# Mutational Analysis of an Antibody Fv against Acyl Carrier Protein

The target is a bacterial acyl carrier protein (possibly one domain of it), and the binder is an antibody Fv with a heavy chain (HC) and a light chain (LC).

Target sequence: MADAALKDQLKAIISKATGGAVSVAAIGDDVALMDLGVDSMAALEVVMELEMQFGVSITDMEAGKEAFTSINSLANFVEANRS

Starting design: VH: QVQLVQSGAEVKKPGSSVKVSCKASGGTFSTYLISWVRQAPGQGLEWMGWISPVFGLTNYAQKFQGRVIITADESSNTAYMELNSLKSEDTAVYYCAKHAYFRDDDNPGVLVSVIDIWGQGTMVTVSS VL: DIVLTQTPLSLPVSLGDQASISCRSSQSVLDSNGRTYLHWYLQKPGQSPKLLIYKISDRASGVPDRFSGSGSGTDFTLKISRVEAEDLGVYFCSQSLFLRWVTFGAGTKLELK

Here is the predicted structure of the unmutated complex.
């Protein structure tokens, strides 16, 4: 299961990408990020942050949608691709 | 090394449309943010809009809303800018340009961007 | 409705002169967590613009240290300590709000007297 520290990092990144509109406390591990109001603009900012912090690239739209399903899916994607 | 190579010069009649291509190489095209910027002869730079290929997101300058269509084809690593209902004042060099990202010095969780890589430009001439 | 006003629009110099170009933003624009940054571009005759200074004062790769940028709020300055022939061209300031908009000043032509 993905490291809890990584999940906390990803929640912080997502919250900041929304300008704090979505609080870290509101982001459950299995909650659909789209249901929390993480829109496409915030998701794009997170994609860019993943490249900068973890060296991880989302290479097409469908991979992006799958990775951004939840914190769990995003953390699994990062773990699978960062090293 | 990222490079942007644009299609060749075009001569168009008023009322027609033009579609300029911008082929990217040297990176991961899906994660680029690509702007289109034009420059009329002897004039300054005018931002037209941007596209993010990974989500198919576009944003257009208000002046061009309704006349410009920016698209991307990930299979060919190519962005396109189409300008409709051309007028003589649309005569300009059209540039595609890629953004780079950096962190805010005071708030490292905040991303900012700057246009850093420009294509060579495409002259579009609109005349009778 | 953000406008960048550059002064002067034309700056005649002799080689070796110090040059100073001003850019003023019509309003201070902040995103929800930060601020916009001002950037400078040089467009030499017949060429595409090239990034010169970003983040107000950071020189792009390969830019000589005779170029310096400064400013805050709505008032920004580009200085060239000793103008060389390769510095001639049009200088544009630019400001952007991430994922929203980009704007440019009208340009300042640096040219020989």
């Amino acid at each position: 299961m993905a490291d809890a520290a990584l999940k906390d990092q990803l929640k912080a990144i997502i919250s900041k990408a929304t300008g704090g509109a979505v609080s870290v406390a509101a982001i459950g591990d299995d909650v659909a990020l789209m249901d929390l109001g993480v829109d496409s603009m915030a998701a794009l900012e997170v994609v860019m942050e993943l490249e900068m912090q973890f060296g991880v690239s989302i290479t097409d739209m469908e991979a992006g949608k799958e990775a951004f399903t939840s914190i769990n899916s995003l953390a699994n994607f990062v773990e699978a691709n960062r090293s | 090394q990222v490079q942007l190579v644009q299609s060749g010069a075009e001569v168009k009649k008023p009322g027609s449309s033009v579609k300029v291509s911008c082929k990217a190489s040297g990176g991961t095209f899906s994660t680029y943010l690509i702007s289109w910027v034009r420059q009329a002869p002897g004039q300054g730079l005018e931002w037209m809009g941007w596209i993010s290929p990974v989500f198919g997101l576009t944003n257009y300058a208000q002046k061009f809303q309704g006349r410009v269509i920016i698209t991307a084809d990930e299979s060919s690593n190519t962005a396109y800018m189409e300008l409709n209902s051309l007028k003589s004042e649309d005569t300009a060099v059209y540039y595609c340009a890629k953004h780079a990202y950096f962190r805010d010095d005071d708030n490292p969780g905040v991303l900012v961007s700057v246009i850093d890589i420009w294509g060579q430009g495409t002259m579009v001439t609109v005349s009778s | 409705d953000i406008v960048l006003t550059q002064t002067p629009l034309s700056l005649p110099v002799s080689l070796g002169d110090q040059a100073s170009i001003s850019c003023r933003s019509s309003q201070s624009v902040l995103d929800s967590n930060g601020r916009t940054y001002l950037h400078w571009y040089l467009q030499k005759p017949g060429q595409s613009p090239k990034l010169l200074i970003y983040k107000i004062s950071d020189r792009a790769s390969g830019v000589p240290d005779r170029f310096s940028g400064s400013g805050s709020g709505t008032d920004f300055t580009l200085k060239i300590s000793r103008v060389e022939a390769e510095d001639l061209g049009v200088y544009f300031c630019s400001q952007s709000l991430f994922l929203r908009w980009v704007t440019f000043g009208a340009g300042t032509k640096l040219e020989l007297k």

Numbering is sequential along each chain. No measured affinities support what follows: structures and binding outcomes alike are computed predictions.

Acyl carrier protein carries growing acyl chains on a cofactor attached to a conserved serine, here target Ser40. The site around it mixes nonpolar side chains (Met41, Leu44, Val47, Met48, Met52, Met61) with acidic ones (Glu45, Glu49, Glu51, Asp60) and one nearby base, Lys16. In the starting model, HC Phe55 rests against Ala43, Leu44 and Val47, HC Tyr101 and HC Leu111 cover Met48, and HC Arg103 forms a salt bridge with Glu49. LC Phe98 and LC Leu99 complete the contact. Each mutant below is compared with the running best, and its changes are carried forward only if it is predicted to bind better.

## 1. HC Leu57, HC Tyr101 and LC Leu99

The changes are HC leucine 57 to phenylalanine, HC tyrosine 101 to arginine and LC leucine 99 to isoleucine. The original residues lie against target Ser40, Met48 and Leu44 respectively.

Consider this mutant, which is predicted to worsen binding; the starting design remains the running best. None of the three new side chains settles into a reliable position. One plausible factor is that a charged arginine is a poorer partner for Met48 than tyrosine's ring, though the changes are not separated.

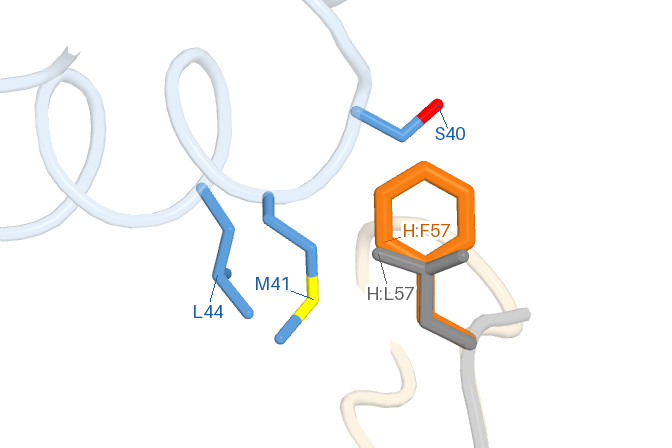
HC leucine 57 to phenylalanine, laid onto the earlier design's pose near target Ser40, Met41 and Leu44, with the old side chain gray, the new one orange and the target blue. Throughout, dashed lines are the polar contacts of just the one model drawn; the description keeps to bonds found in a majority of the models.

## 2. HC Phe55 and LC Arg100

Here HC phenylalanine 55, set against Ala43, Leu44 and Val47, changes to aspartate, and LC arginine 100, which only grazes Met41, changes to leucine.

In our computational screen, the pair is predicted to weaken binding, and neither change is kept. Neither new residue has a dependable modelled placement. Aspartate's negative charge probably suits the nonpolar patch badly, but the contribution of LC Leu100 is unknown.

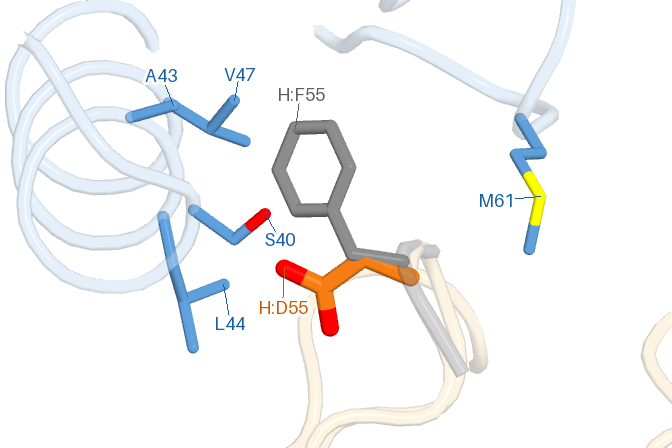
HC phenylalanine 55 to aspartate, laid onto the earlier design's pose, near target Ala43, Leu44 and Val47.

## 3. HC Arg103, HC Asn107 and LC Arg100

This mutant combines HC arginine 103 to proline, HC asparagine 107 to aspartate and LC arginine 100 to tryptophan. Arg103 holds the salt bridge with Glu49, Asn107 has no steady target contact, and LC Arg100 grazes Met41.

Standing against the running best, by prediction: it underperforms, and the starting design stays. The model fixes no trustworthy position for any of the replacements. Proline cannot maintain the salt bridge, but the contacts do not show which change does the damage.

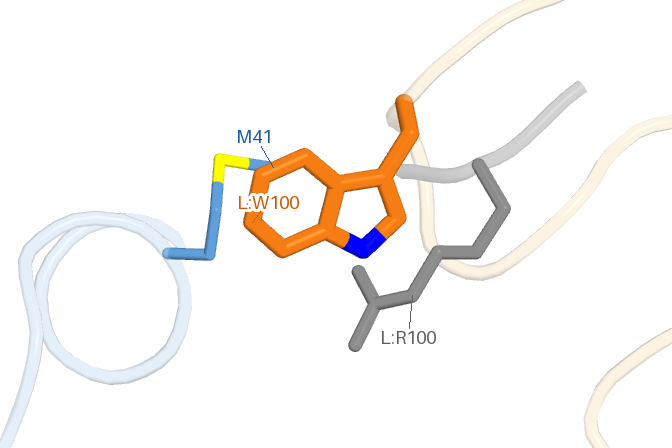
LC arginine 100 to tryptophan, near target Met41.

## 4. HC Phe55 and HC Leu57

Two neighbours in CDR-H2 change together: HC phenylalanine 55 to asparagine and HC leucine 57 to phenylalanine. The first covers Ala43, Leu44 and Val47; the second lies on Ser40.

The double change makes predicted binding weaker, so it is dropped. Both new side chains are left without a well-defined pose. Asparagine's polar amide is likely a poor substitute for an aromatic ring on this greasy surface, although Phe57 may also contribute.

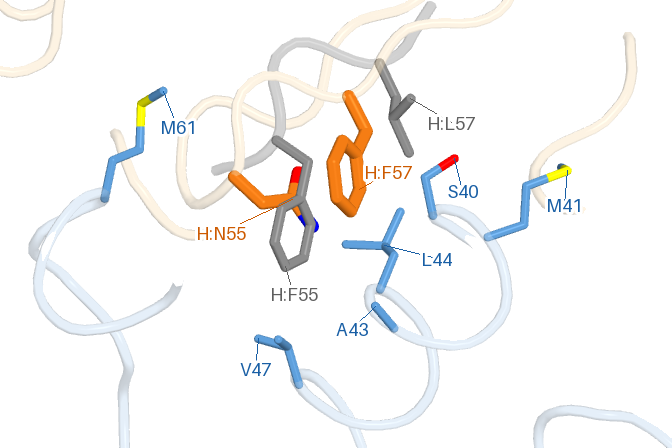
HC phenylalanine 55 to asparagine and HC leucine 57 to phenylalanine, near target Ser40, Ala43, Leu44 and Val47.

## 5. HC Tyr101 and HC Arg103

HC tyrosine 101, in contact with Met48, changes to arginine, and HC arginine 103, the partner of Glu49, changes to glycine.

This mutant is worth a look, because it is predicted to impair binding; the running best is unchanged. The modelled contacts of both residues become uncertain. Replacing tyrosine's ring with a charged chain beside Met48 is a reasonable suspect, but the loss of Arg103 is not tested separately.

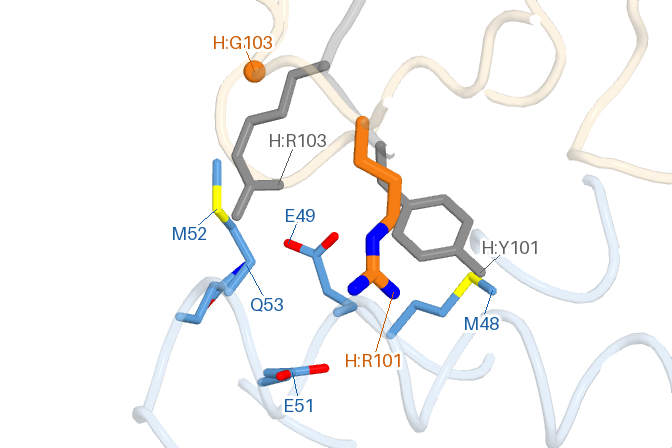
HC tyrosine 101 to arginine and HC arginine 103 to glycine, near target Met48, Glu49, Glu51 and Met52.

## 6. HC Val54 and HC Asn107

HC valine 54, which touches Ile58, changes to isoleucine. HC asparagine 107, with no steady target contact, changes to aspartate.

Against the target, this variant is predicted to perform about on par with the running best, and it is not carried forward. Ile54 touches Ile58 and Asp60, and Asp107 forms a salt bridge with Lys16, while HC Leu111 loses its contact with Glu49. The gains and the loss may offset one another.

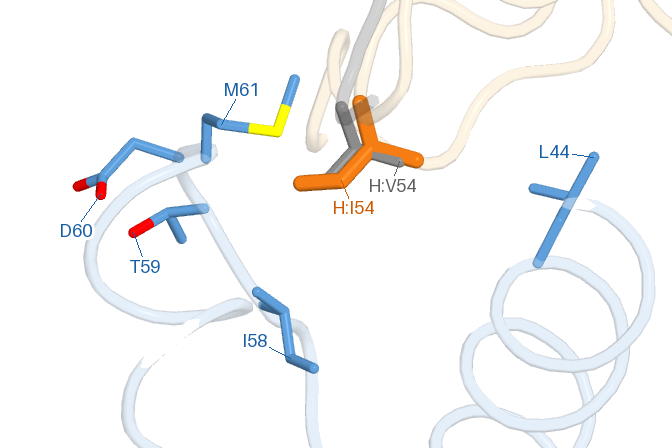
HC valine 54 to isoleucine, near target Ile58, Thr59, Asp60 and Met61.

## 7. HC Gly56 and HC Gly109

Two glycines gain side chains: HC glycine 56 to alanine and HC glycine 109 to leucine. Gly56 lies at the edge of Met61, and Gly109 makes marginal contact with Lys16 and Glu45.

Consider this pair, which is predicted to leave binding about where it was; the starting design is retained. Neither new side chain is placed reliably, so the contacts do not explain the result.

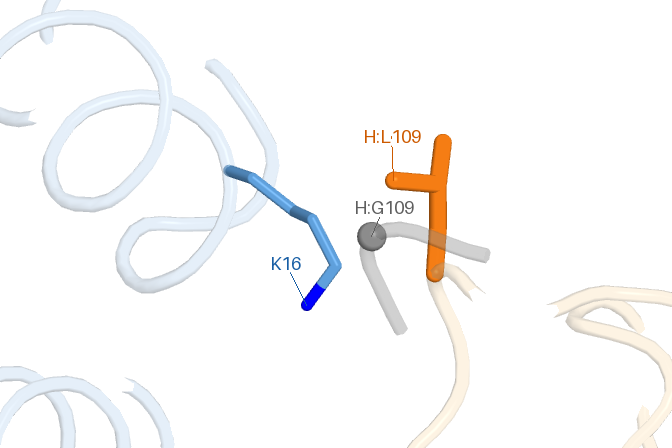
HC glycine 109 to leucine, near target Lys16.

## 8. HC Val54 and HC Phe55

HC valine 54 changes to tyrosine and HC phenylalanine 55 to isoleucine. Val54 meets Ile58; Phe55 covers Ala43, Leu44 and Val47.

In our computational screen, this mutant is predicted to weaken binding, and it is set aside. Neither replacement finds a clear position. Isoleucine is still nonpolar, but it lacks the flat aromatic ring, which may matter here; bulky Tyr54 is an equally open suspect.

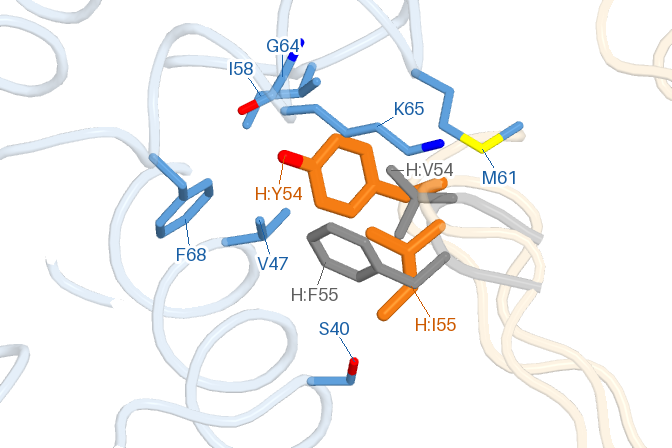
HC valine 54 to tyrosine and HC phenylalanine 55 to isoleucine, laid out near target Val47, Ile58 and Met61.

## 9. HC His99 and HC Val110

HC histidine 99 changes to methionine and HC valine 110 to threonine. Neither original residue has a steady target contact.

Standing against the running best, by prediction: this mutant outperforms it, and both changes are carried forward. Met99 still makes no steady contact, and Thr110 only skims Lys16. HC Tyr101, however, gains an H-bond to Glu51 and contact with Met52, while HC Ser30 loses its H-bond to the backbone of Ile58 and HC Thr31 its H-bond to Glu51. The benefit may therefore be indirect, through Tyr101.

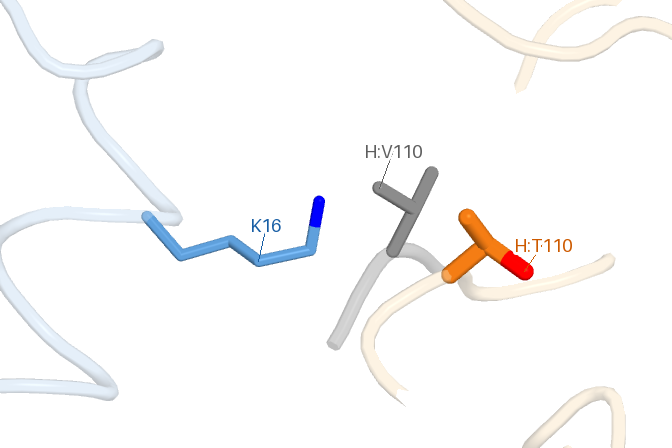
HC valine 110 to threonine, near target Lys16.

## 10. HC Phe55, HC Arg103 and HC Leu111

The changes are HC phenylalanine 55 to serine, HC arginine 103 to lysine and HC leucine 111 to phenylalanine. Phe55 now covers Leu44 and Val47; Arg103 bridges to Glu49 and touches Met52 and Gln53; Leu111 contacts Glu45, Glu49 and Met52.

The triple change makes predicted binding much weaker, and none of it is kept. All three replacements lack a credible pose. Small, polar serine probably gives up most of Phe55's nonpolar contact, but the size of the loss cannot be assigned to one position.

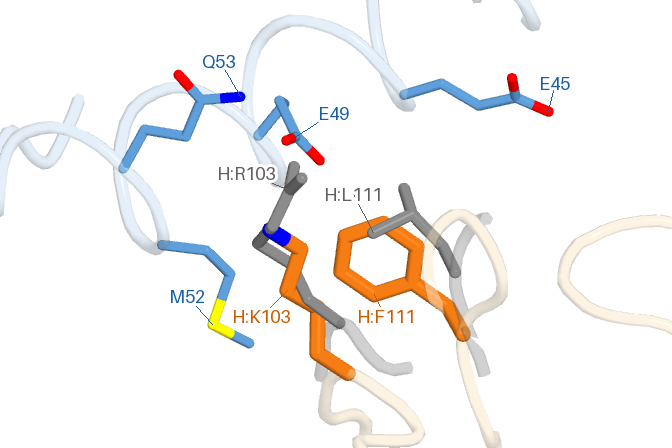
HC arginine 103 to lysine and HC leucine 111 to phenylalanine, near target Glu45, Glu49, Met52 and Gln53.

## 11. HC Val54 and HC Arg103

HC valine 54, in contact with Thr59 and Asp60, changes to leucine. HC arginine 103, which bridges to Glu49 and touches Met52 and Gln53, changes to glutamate.

This mutant is worth a look, because it is predicted to improve binding to the target; it becomes the running best. Leu54 reaches Ile58, Thr59, Asp60 and Met61, and this wider nonpolar contact may help. Glu103 keeps Met52 but sits near Glu49, a like charge that does not explain a gain. Elsewhere, HC Thr110 gains an H-bond to Lys16, and HC Leu111 exchanges Glu45 for Met48.

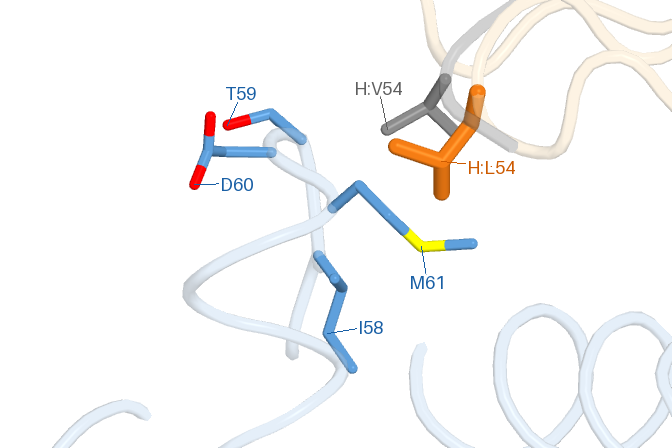
HC valine 54 to leucine, near target Ile58, Thr59, Asp60 and Met61.

## 12. HC Gly109, HC Leu111 and LC Arg35

HC glycine 109 changes to histidine, HC leucine 111 to alanine and LC arginine 35 to histidine. Gly109 lightly touches Lys16, Glu49 and Gln53; Leu111 lies on Met48, Glu49 and Met52; LC Arg35 is marginal to Lys16.

Against the target, this variant is predicted to perform far worse than the running best, which stands. No replacement has a firm modelled position. Alanine is probably too small to fill leucine's place against the methionines, though the histidines may share the blame.

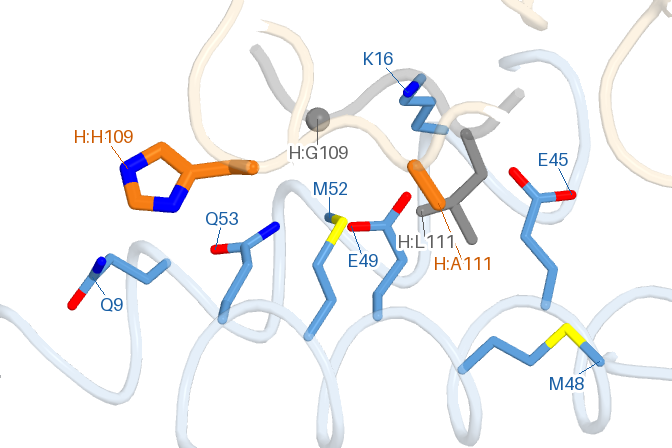
HC glycine 109 to histidine and HC leucine 111 to alanine, near target Lys16, Met48, Glu49 and Met52.

## 13. HC Ala100 and LC Asn33

HC alanine 100 changes to leucine and LC asparagine 33 to aspartate. Neither original residue has a steady target contact.

Consider this pair, which is predicted to worsen binding greatly; it is not carried forward. The new residues make no steady target contact either, so the interface contacts leave the large loss unexplained.

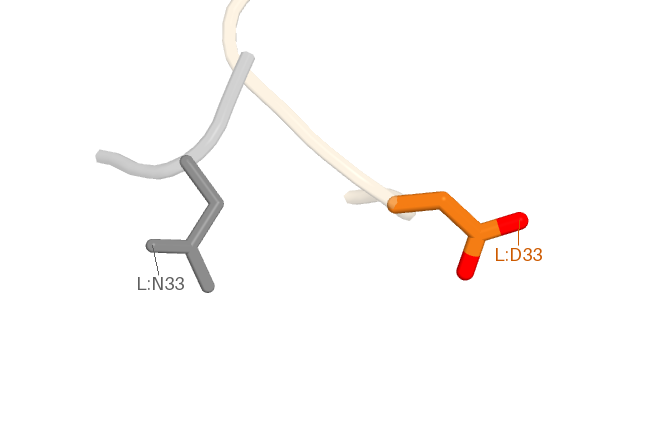
LC asparagine 33 to aspartate, with the old binder laid onto the new pose and no target residue close enough to be drawn.

## 14. HC Leu54, HC Tyr101 and HC Glu103

HC leucine 54 changes to isoleucine, HC tyrosine 101 to phenylalanine and HC glutamate 103 to leucine. Leu54 spans Ile58 to Met61, Tyr101 touches Met48 and Met52 and H-bonds to Glu51, and Glu103 touches Met52 near Glu49.

In our computational screen, this mutant is predicted to weaken binding severely, and the running best holds. The model settles none of the new side chains. Phenylalanine retains the ring but not the hydroxyl, so losing the Glu51 H-bond is a likely cost, in an unknown share.

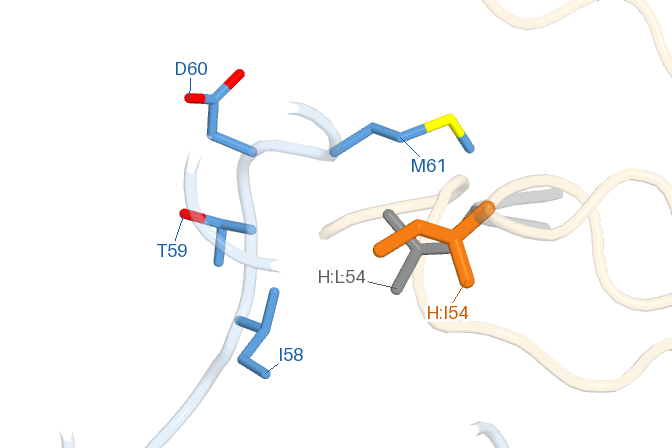
HC leucine 54 to isoleucine, near target Ile58, Thr59, Asp60 and Met61.

## 15. HC Leu54, HC Phe102 and HC Gly109

The changes are HC leucine 54 to methionine, HC phenylalanine 102 to methionine and HC glycine 109 to phenylalanine. Leu54 covers Ile58 to Met61, Phe102 brushes Met52, and Gly109 lightly touches Lys16, Glu49 and Gln53.

Standing against the running best, by prediction: it underperforms by a wide margin and is discarded. All three new positions are unclear. A large nonpolar ring at 109 may fit poorly among those charged and polar neighbours, but the other changes remain possible causes.

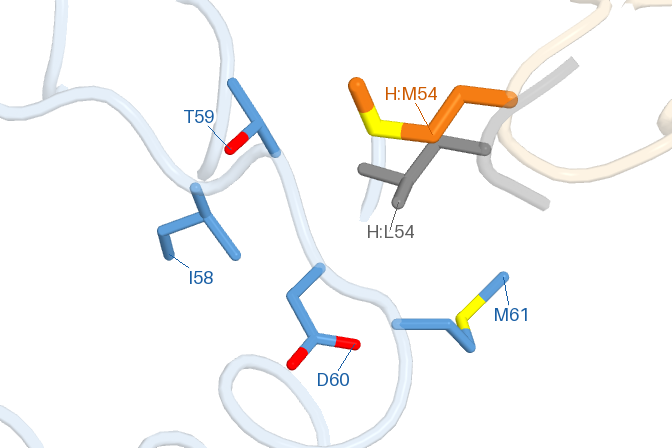
HC leucine 54 to methionine, near target Ile58, Thr59, Asp60 and Met61.

## 16. HC Gly56, HC Gly109 and LC Asn33

HC glycine 56 changes to aspartate, HC glycine 109 to asparagine and LC asparagine 33 to aspartate. Only Gly109 is near the target, lightly touching Lys16, Glu49 and Gln53.

The triple change makes predicted binding stronger, and all of it is carried forward. Asn109 contacts Ile13 and Lys16 and H-bonds to Gln53, while Asp56 and LC Asp33 make no steady contact. Asparagine's polar amide suits Gln53 and is the likeliest contributor, though not an isolated one.

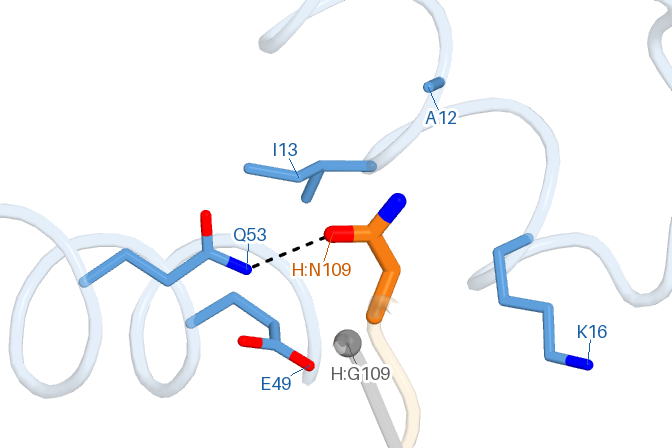
HC glycine 109 to asparagine, near target Ile13, Lys16, Glu49 and Gln53.

## 17. HC Thr28, HC Tyr101 and HC Asn109

HC threonine 28 changes to serine, HC tyrosine 101 to lysine and HC asparagine 109 to arginine. Thr28 touches Thr59; Tyr101 holds Met48, Met52 and Glu51; Asn109 holds Ile13, Lys16 and Gln53.

This mutant is worth a look, because it is predicted to impair binding to the target badly; it is rejected. None of the replacements is placed with any certainty. Arginine at 109 probably meets charge repulsion from Lys16, although the loss of Tyr101 could matter as much.

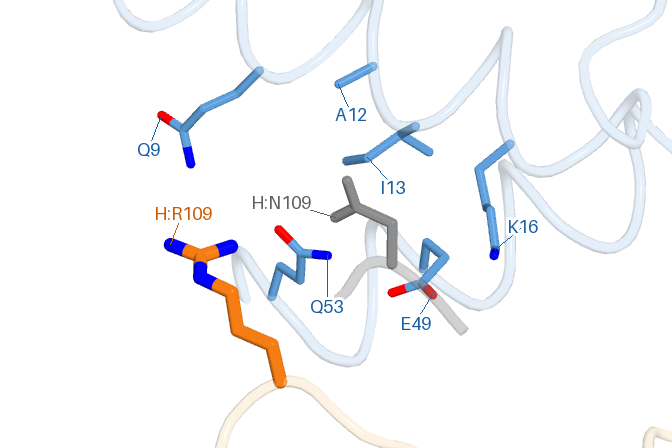
HC asparagine 109 to arginine, laid onto the earlier design's pose, near target Ile13, Lys16, Glu49 and Gln53.

## 18. LC Ser96 and LC Arg100

LC serine 96, without a steady target contact, changes to threonine, and LC arginine 100, at the margin of Met41, changes to lysine.

Against the target, this variant is predicted to perform about on par with the running best, and it is not adopted. Neither new residue has a steady target contact. Both changes are chemically conservative, which is consistent with the small effect.

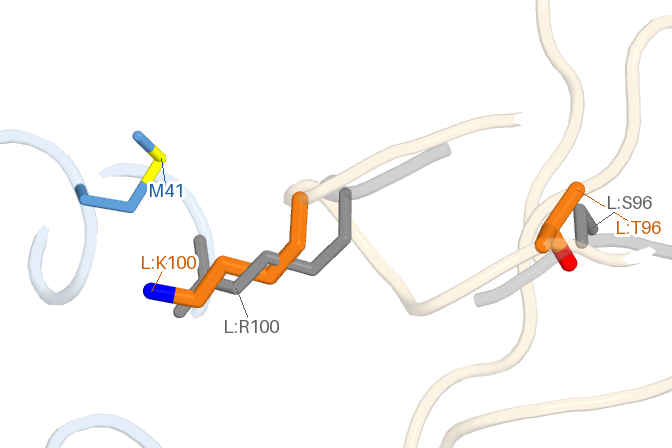
LC serine 96 to threonine and LC arginine 100 to lysine, near target Met41.

## The final design

The overall best is the sixteenth mutant, predicted to bind far better than the starting design. It carries HC Leu54, Asp56, Met99, Glu103, Asn109 and Thr110, with LC Asp33.

Final design: VH: QVQLVQSGAEVKKPGSSVKVSCKASGGTFSTYLISWVRQAPGQGLEWMGWISPLFDLTNYAQKFQGRVIITADESSNTAYMELNSLKSEDTAVYYCAKMAYFEDDDNPNTLVSVIDIWGQGTMVTVSS VL: DIVLTQTPLSLPVSLGDQASISCRSSQSVLDSDGRTYLHWYLQKPGQSPKLLIYKISDRASGVPDRFSGSGSGTDFTLKISRVEAEDLGVYFCSQSLFLRWVTFGAGTKLELK

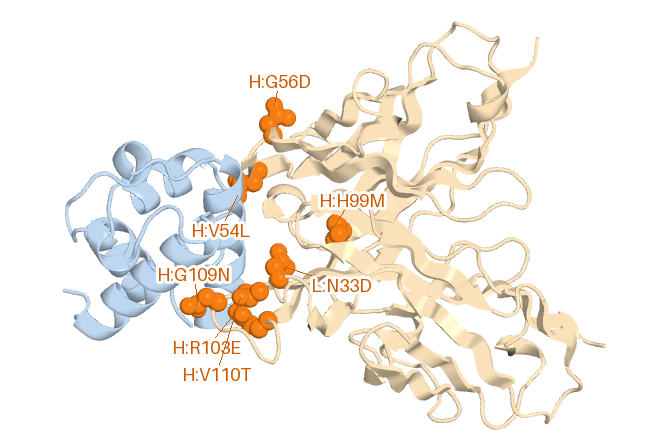
The whole final complex, with the target pale blue, the binder pale orange and the side chains that differ from the start as orange spheres.

## What this target wants from a binder

The predictions favor a nonpolar core with polar contacts around it. At HC 55 they favor phenylalanine against Ala43, Leu44, Val47 and Met61: aspartate, asparagine, isoleucine and serine all appear in weaker mutants, though always with other changes. HC Leu111, on Met48 and Glu49, likewise appears best left alone, since mutants with phenylalanine or alanine there fare far worse. HC Leu57, against Ser40 and Met41, gains nothing from phenylalanine in either mutant that carries it.

At HC 54, leucine is the favored choice for the Ile58 to Met61 stretch. Isoleucine in place of valine changes little, and the mutants with tyrosine, or with isoleucine or methionine in place of leucine, lose ground.

HC Tyr101 combines a ring for Met48 and Met52 with an H-bond to Glu51; arginine, lysine and phenylalanine all occur in losing combinations. At HC 109, a modest polar side chain such as asparagine suits Ile13, Lys16 and Gln53, whereas arginine, histidine and phenylalanine accompany large losses.

Some lessons stay open. HC Glu103 belongs to the best design despite lying near Glu49, so its own value is uncertain. LC Asp33 appears in both a much weaker mutant and the best one, which points suspicion toward HC Leu100 without proving it. The light chain contributes LC Phe98 on Glu45 and Met48, LC Leu99 on Met41 and Leu44, and a salt bridge from LC Arg35 to Glu45. Overall, the predictions favor keeping charge and small polar groups off the Leu44 and Val47 patch, extra positive charge away from Lys16, and the central aromatic and leucine contacts intact.